Scientist: The target is the DUF1845 domain-containing protein from Vibrio nigripulchritudo, or possibly one domain of it, and the binder is a 64-residue minibinder.
Target: MIMKLRSKRLIQLWDCTTNPSFTKKKRKPVDGSFIYSSLFSVVAYSTQKEITLVTKLAKEMTERLGDMTREKRDHIKNVHERFLSDIDTTELNPFRAAPYVELEIQHKKMTPVNALLIKIFVACDDYFLSLQKARRNGEISEKEQQEKRVEMLRYLERYMSEINERCIRFHKVRKEARNMK
Starting binder: DDLLFFFLRFYPSLTKSQRKRFLKLLGEFISSLFGDDSGVSSSFFFIRFFVKYLIDLEDDDDDD

This is the structural model for those sequences.
Amino acid sequence: MIMKLRSKRLIQLWDCTTNPSFTKKKRKPVDGSFIYSSLFSVVAYSTQKEITLVTKLAKEMTERLGDMTREKRDHIKNVHERFLSDIDTTELNPFRAAPYVELEIQHKKMTPVNALLIKIFVACDDYFLSLQKARRNGEISEKEQQEKRVEMLRYLERYMSEINERCIRFHKVRKEARNMK
Amino acid sequence: DDLLFFFLRFYPSLTKSQRKRFLKLLGEFISSLFGDDSGVSSSFFFIRFFVKYLIDLEDDDDDD
């Protein structure tokens, strides 16, 4: 399936290989596509037929990650809605929005949490377009646009870092439990 | 309750060094997943306290 994004920074955050500064020699940064695969891995362990300590941990983790991710998606949407309520959304200065870039998503790895992750990226992208429209139509300054954009990017990056850390810790427990058998 | 049940069947089968290492990893995982959040499920509630208790016991045994 295809995810469509306009923001260059979100595209780079989803797939780090789209960054002009990317080199294969350096440690690959954690990007959205990596988080997408990491979430699927945890969910896969949660659905195994054998009921063990690890599968129970994966089930609880999947539920907690779902709650967390839904909260983050809702927060992003609330920030966007509040922003729109504070401005005049009349468009008098037309502009051509950046074209969509198509990002391929592995549909076989689609789970409810993975769907929420995609919705988070799309929600951020929609917010950034609204910020651009507001600036073009005099409702906010370029400085305010950049401050709000940076704040949202930091929020998204913090969420991704939190997911990655939790997935790493789960796999440490899982691997240790397997080795002790 | 289910989570604690599986933990209590798994944990006694470990050697002393395995227990220390596993408790550290499990404690860190639980702490990162829930943080200071008291809204955990009843299963995680008991295992969280039990793991902290066992970590304290293992630390007392390491006074060498």
């Amino acid at each position: 399936m295809i995810m469509k994004l306009r923001s260059k920074r979100l595209i780079q955050l989803w797939d780090c290989t789209t960054n002009p500064s990317f080199t294969k020699k350096k440690r690959k940064p954690v990007d959205g596509s990596f988080i997408y695969s990491s979430l699927f891995s945890v969910v896969a362990y949660s659905t195994q037929k054998e009921i063990t300590l690890v599968t129970k941990l994966a089930k609880e983790m999947t539920e907690r990650l779902g709650d967390m991710t839904r909260e983050k998606r809702d927060h992003i949407k609330n920030v966007h809605e509040r922003f729109l309520s504070d401005i005049d959304t009349t468009e008098l200065n037309p502009f051509r929005a950046a074209p969509y870039v198509e990002l391929e998503i592995q549909h076989k790895k689609m789970t409810p949490v993975n769907a929420l992750l995609i919705k988070i990226f799309v929600a951020c992208d929609d917010y950034f377009l609204s910020l651009q429209k507001a600036r073009r139509n005099g409702e906010i300054s370029e400085k305010e646009q950049q401050e709000k954009r940076v704040e949202m990017l930091r929020y998204l990056e913090r969420y991704m870092s939190e997911i990655n850390e939790r997935c790493i810790r789960f796999h440490k427990v899982r691997k240790e439990a397997r080795n002790m058998k | 309750d289910d989570l604690l049940f599986f933990f209590l069947r798994f944990y006694p089968s470990l050697t002393k060094s395995q227990r220390k290492r596993f408790l550290k990893l499990l404690g860190e995982f639980i702490s990162s997943l829930f943080g200071d959040d008291s809204g955990v499920s009843s299963s995680f509630f008991f295992i969280r306290f039990f793991v902290k208790y066992l970590i304290d016991l293992e630390d007392d045994d390491d006074d060498d």
How does the starting design sit?

Colleague: It is modelled as three helices against a largely helical face of the target. In helix 1, the binder's Asp2 pairs its charge with the target's Lys56, while Phe6, Phe7 and Phe10 gather around the target's Leu53. Helix 2 carries most of the contact. Its Phe22 and Phe29 lie against greasy target residues such as Val173, Ala177 and Leu57, and its Arg21 and Glu28 form salt bridges with the target's Glu176 and Arg169. Phe44, in helix 3, covers the target's Leu57 and Glu60. All of this is computed: the structures are models, and every shift in binding is a forecast, not a measurement.

Scientist: Take p.Ser38Ala first. Ser38 is in the loop after helix 2 and has no steady contact with the target. Does the variant retain, exceed or fall short of the parent sequence's binding?

Colleague: It is predicted to retain it, so the parent sequence stays as it is. Ala38 has no steady target contact either, which probably explains why losing the hydroxyl matters so little.

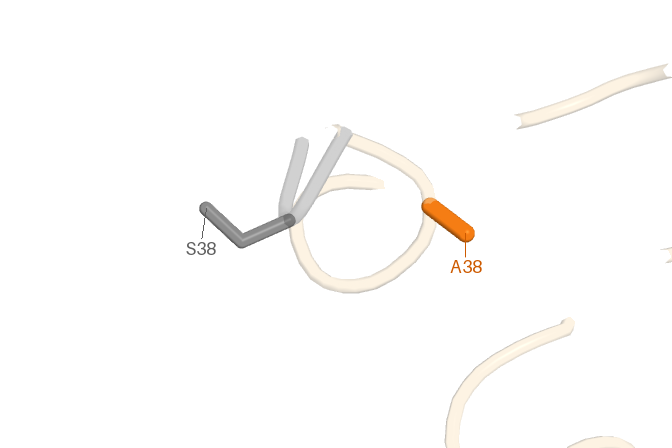
Close-up of p.Ser38Ala, with the old side chain gray and the new one orange; no target residue, which would be blue, is close enough to be drawn. Dashes in these pictures mark polar contacts in a single prediction; the description keeps to bonds found in a majority of the models.

Scientist: Next is p.Asp62Ala, in the acidic tail of helix 3. Asp62 doesn't steadily touch the target. Would the mutation tighten or loosen the grip?

Colleague: Neither, by the prediction, and the parent sequence is unchanged. Ala62 makes no steady contact either. The lost negative charge is probably too far from the target to count for much.

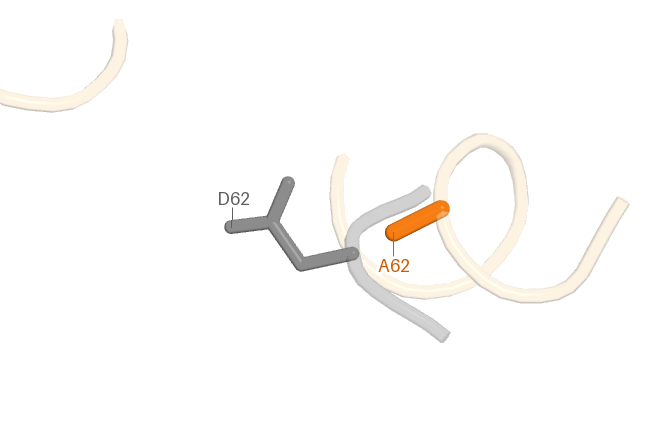
Close-up of p.Asp62Ala, with no target residue close enough to be drawn.

Scientist: Now p.Leu25Thr, in helix 2. Leu25 lies against the target's Lys172 and Glu176. Would you expect this to help the binder engage the target?

Colleague: Yes, the design is predicted to bind better, and it becomes the parent sequence. Thr25 touches the target's Lys172, Val173 and Glu176, and adds a hydrogen bond to Glu176. A small side chain with a hydroxyl likely suits these charged neighbours better than a purely greasy one. Phe10 loses its contact with the target's Met180 and Phe22 loses Glu176, while Arg21 gains Met180.

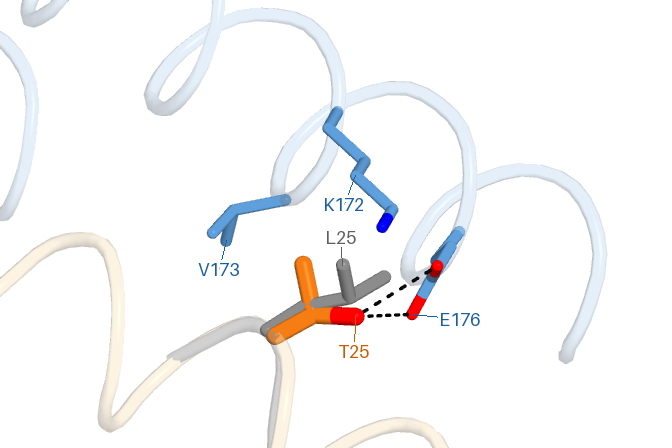
Close-up of p.Leu25Thr beside the target's Lys172, Val173 and Glu176.

Scientist: The next design is p.Arg21Lys + p.Asp60Ala. Arg21, in helix 2, rests on the target's Glu176 and Met180; Asp60, in helix 3, has no steady target contact. Does the pair match the parent sequence, beat it or fall short?

Colleague: It is expected to match it, and the parent sequence stays. Lys21 keeps both of Arg21's contacts, and Ala60 makes none. Lysine also keeps the positive charge facing Glu176, which may be why the swap is tolerated.

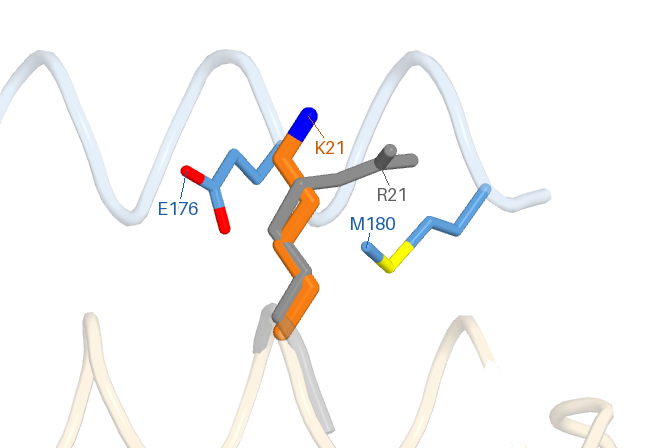
Close-up of p.Arg21Lys beside the target's Glu176 and Met180.

Scientist: Then p.Phe7Tyr, in helix 1, where Phe7 lies against the target's Leu53. Tighter or looser?

Colleague: Much looser, according to the prediction, so the parent sequence stays. The model no longer settles on a reliable placement for the binder, so there are no new contacts to read. The ring is still there, so the added polar hydroxyl, next to a greasy leucine, is the likely problem.

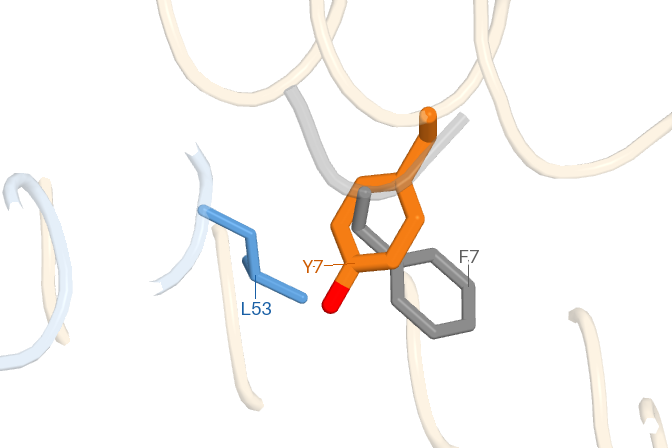
Close-up of p.Phe7Tyr beside the target's Leu53.

Scientist: What about p.Arg9Glu + p.Ser13Gly? Both residues are in helix 1, and neither steadily touches the target. Should this help engagement?

Colleague: No, it is predicted to hinder it badly, and the parent sequence is kept. Binding is no longer modelled with any confidence. Direct contacts can't explain that, since neither old residue had any. Glycine tends to loosen helices and Arg9Glu reverses a charge, so the binder's own fold may suffer, but the two effects can't be separated.

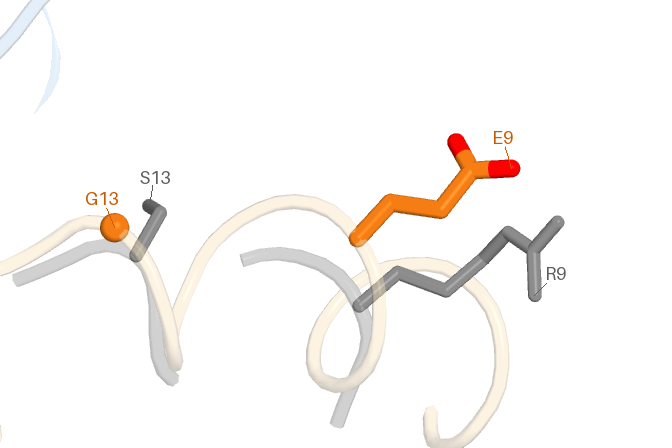
Close-up of p.Ser13Gly and p.Arg9Glu, with no target residue close enough to be drawn.

Scientist: Next, p.Arg21Lys + p.Leu33Phe. Arg21 still rests on the target's Glu176 and Met180. Leu33, near the end of helix 2, covers the target's Met61, Arg64 and Arg166. How does the pair compare with the parent sequence?

Colleague: It is predicted to exceed it, and both mutations carry forward. The lists of contacts at 21 and 33 don't change. Arg21Lys made no clear difference when paired with Asp60Ala, so the gain more likely comes from Phe33, whose larger aromatic side chain may cover the same target residues more fully.

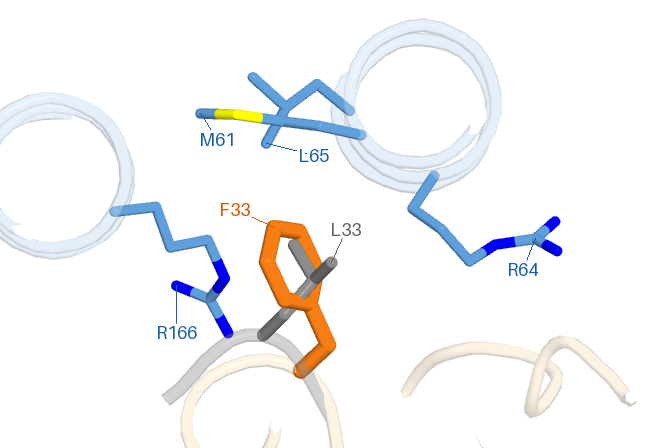
Close-up of p.Leu33Phe beside the target's Met61, Arg64, Leu65 and Arg166.

Scientist: Now p.Leu26Lys, in helix 2. Leu26 touches the target's Leu57 and Val173. Would lysine tighten or loosen the grip?

Colleague: Loosen it severely, the prediction says, and the parent sequence stays. The variant has no dependable bound arrangement. A charged side chain is probably a poor partner for two greasy ones.

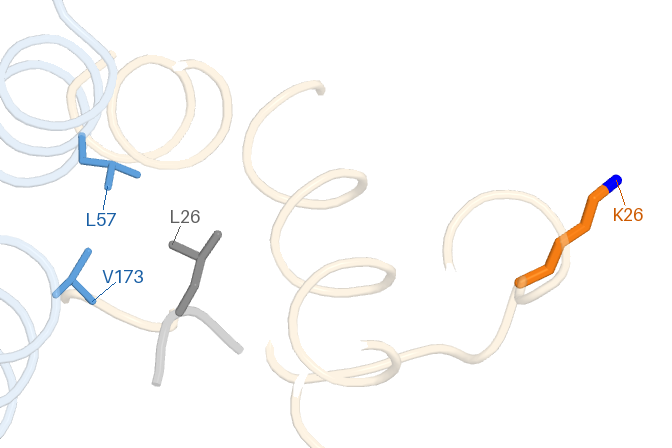
Close-up of p.Leu26Lys, the variant laid onto the earlier design's pose, beside the target's Leu57 and Val173.

Scientist: Consider p.Ser32Pro + p.Phe44Trp. Ser32, in helix 2, gives a backbone hydrogen bond to the target's Arg166. Phe44, in helix 3, lies against the target's Glu60 and Arg64. Would this help the binder?

Colleague: No, binding is predicted to be worse, and neither mutation is kept. Pro32 keeps the backbone hydrogen bond and adds contact with Arg166 and Arg169, but Trp44 keeps only Glu60. Elsewhere, Glu28 trades its salt bridge with the target's Arg169 for a backbone hydrogen bond, and Leu26 loses Val173. The lost salt bridge may contribute, though the pair doesn't show which mutation is to blame.

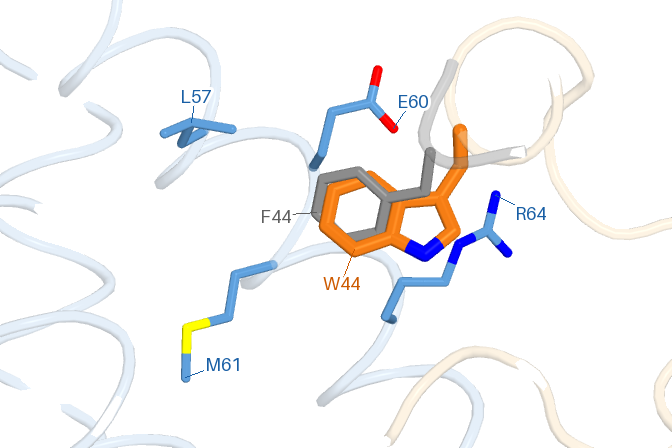
Close-up of p.Phe44Trp beside the target's Leu57, Glu60, Met61 and Arg64.

Scientist: And p.Ser32Thr by itself, at that same backbone hydrogen bond to Arg166? Does it hold level, gain or lose?

Colleague: It is predicted to hold level, so the parent sequence doesn't change. The backbone hydrogen bond remains, and Thr32 also touches the target's Glu165 and Arg166. Threonine is only slightly larger than serine and keeps the hydroxyl, so a small effect is plausible.

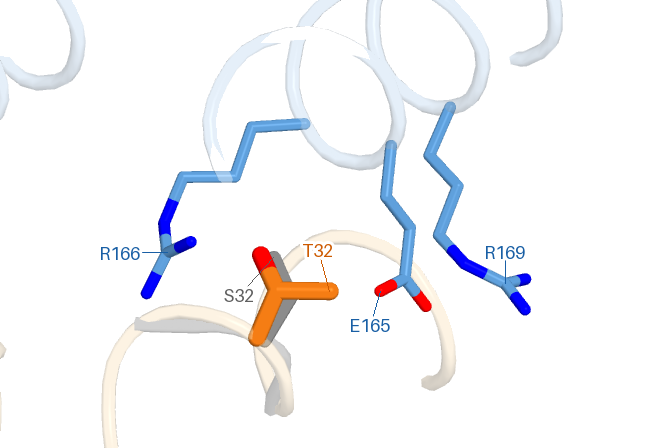
Close-up of p.Ser32Thr beside the target's Glu165, Arg166 and Arg169.

Scientist: Next comes p.Phe6Met + p.Phe22Met. Phe6, in helix 1, touches the target's Ile51, Thr52, Leu53 and Lys56. Phe22, in helix 2, covers Leu53, Val173, Ala177 and Met180. Tighter or looser?

Colleague: Looser, by the prediction, and both phenylalanines stay. Met6 keeps only Ile51 and Thr52. Met22 loses Leu53 and Val173 but gains Glu176. Less greasy contact is the likely reason, though the share due to each position is unknown.

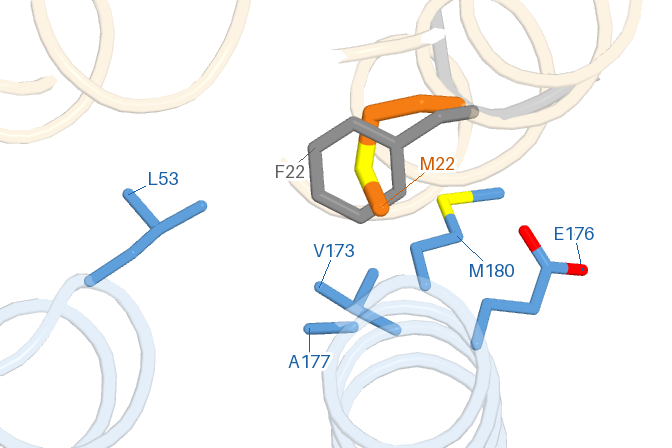
Close-up of p.Phe22Met beside the target's Leu53, Val173, Glu176, Ala177 and Met180.

Scientist: Then p.Lys21Leu + p.Thr25Met, both in helix 2. Lys21 lies on the target's Glu176 and Met180. Thr25 touches Lys172, Val173 and Glu176, with its hydrogen bond to Glu176. Should this aid engagement?

Colleague: No, it should hinder it strongly, and the parent sequence stays. The modelled interface can't be trusted enough to list contacts. The pair removes a positive charge and a hydroxyl near Glu176, which probably leaves that acid poorly matched, but the two losses aren't separated.

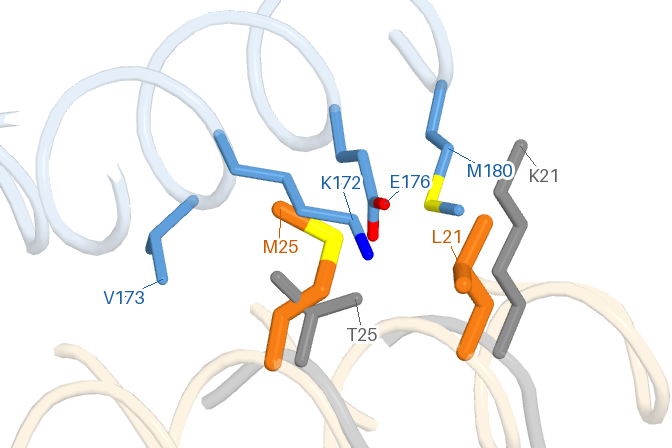
Close-up of p.Thr25Met and p.Lys21Leu, the variant laid onto the earlier design's pose, beside the target's Lys172, Val173, Glu176 and Met180.

Scientist: What of p.Leu14Phe? Leu14 is in the loop between helices 1 and 2, against the target's Met180. Does the variant keep up with the parent sequence?

Colleague: It is predicted to fall far short, so Leu14 stays. Phe14 still touches Met180, but Phe6 loses the target's Leu53 and Lys21 loses Met180, while Phe22 gains Glu176. The bulkier ring may crowd its surroundings, although these modest shifts don't fully account for so large a drop.

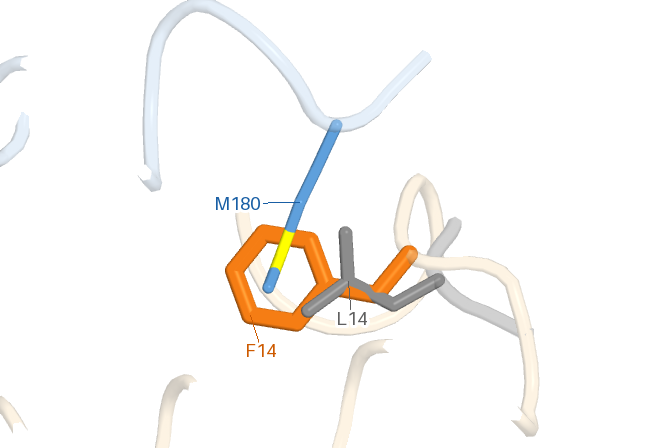
Close-up of p.Leu14Phe beside the target's Met180.

Scientist: Now p.Phe29Tyr + p.Asp37Tyr. Phe29, in helix 2, touches the target's Leu57, Met61, Arg169, Phe170 and Val173. Asp37, in the following loop, sits near the like-charged Glu71 and Glu162. Which way does the grip go?

Colleague: Much looser, as predicted, and the parent sequence is retained. No bound arrangement is modelled reliably. A polar hydroxyl on Phe29's ring probably fits badly among so many greasy residues, but Asp37Tyr could also contribute.

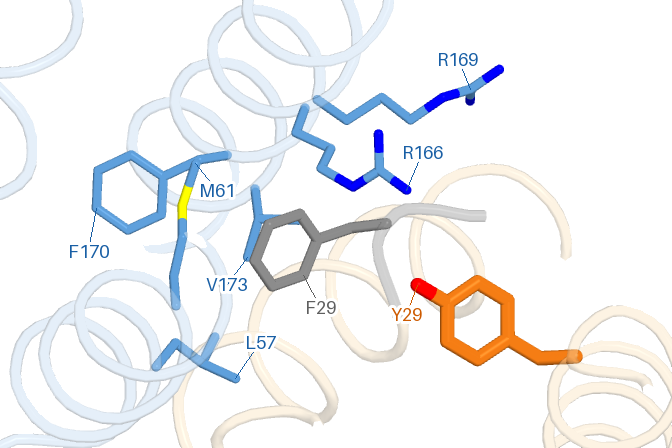
Close-up of p.Phe29Tyr, the variant laid onto the earlier design's pose, beside the target's Leu57, Met61, Arg166, Arg169, Phe170 and Val173.

Scientist: Next is p.Phe6Ala + p.Ser32Thr. Phe6 touches the target's Ile51, Thr52, Leu53 and Lys56, and Ser32 has its backbone hydrogen bond to Arg166. Would you expect the pair to help?

Colleague: Yes, binding is predicted to improve, and both mutations join the parent sequence. Ala6 has only faint contact with Thr52, Leu53 and Lys56, and Thr32 keeps the backbone hydrogen bond. Since Ser32Thr alone changed little, Phe6Ala probably matters more. The contacts don't explain why losing a large side chain helps.

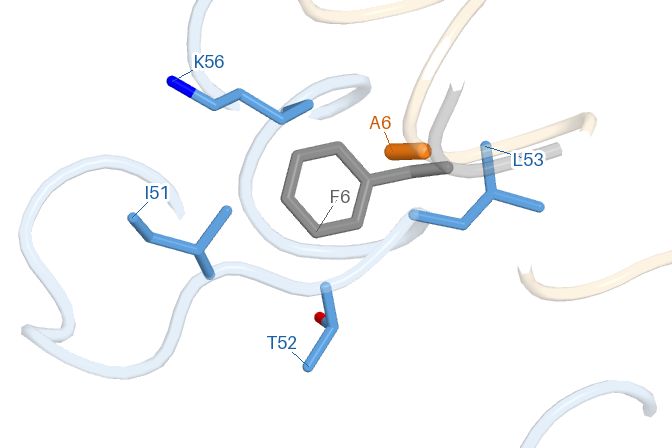
Close-up of p.Phe6Ala beside the target's Ile51, Thr52, Leu53 and Lys56.

Scientist: And p.Phe29Leu + p.Phe44Leu? Phe29 has the same five target contacts as before, and Phe44 touches Glu60, Met61 and Arg64. Does this variant match the parent sequence, beat it or fall short?

Colleague: It is predicted to fall far short, and both phenylalanines stay. Again, the model finds no placement it can support. Leucine is greasy but smaller and not aromatic, so lost ring contact is a likely cause, at one position or both.

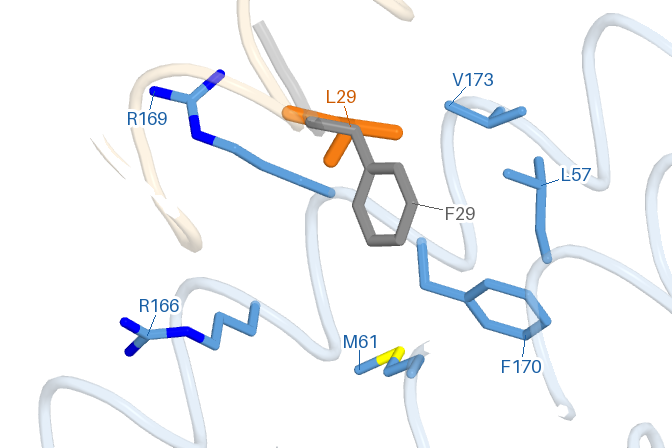
Close-up of p.Phe29Leu, the variant laid onto the earlier design's pose, beside the target's Leu57, Met61, Arg166, Arg169, Phe170 and Val173.

Scientist: Where does that leave the best design?

Colleague: It is the current parent sequence, which is the start plus p.Phe6Ala + p.Arg21Lys + p.Leu25Thr + p.Ser32Thr + p.Leu33Phe. It is predicted to bind far better than the start, with a confidently modelled interface.
Best design: DDLLFAFLRFYPSLTKSQRKKFLKTLGEFISTFFGDDSGVSSSFFFIRFFVKYLIDLEDDDDDD

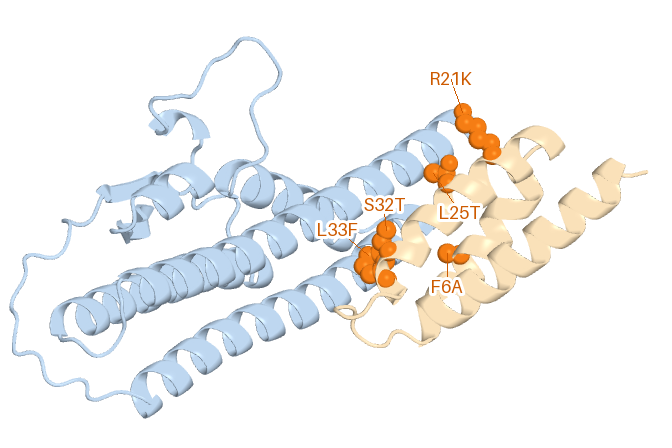
The whole final complex, with the target pale blue, the binder pale orange, and the side chains that differ from the start as orange spheres.

Scientist: So what does this target want from a binder?

Colleague: The predictions favor a greasy, aromatic core with polar or charged residues where the target is charged. Phe7 should stay phenylalanine, since tyrosine alone is very costly. Leu26 should stay greasy, not charged, and Leu14 shouldn't grow into phenylalanine. Keeping phenylalanine at 22, 29 and 44 also looks wise, though each was changed only alongside another residue.

Near the target's Glu176, threonine at 25 beats leucine, and either lysine or arginine seems to serve at 21. Losing both polar side chains together is predicted to be very harmful. Phenylalanine at 33 and alanine at 6 look favorable, each with some doubt because it arrived with a partner. Position 32 accepts serine or threonine; proline is doubtful.

Positions 38 and 62 tolerate alanine. But a residue that doesn't touch the target isn't always free to change, as the Arg9 and Ser13 pair warns.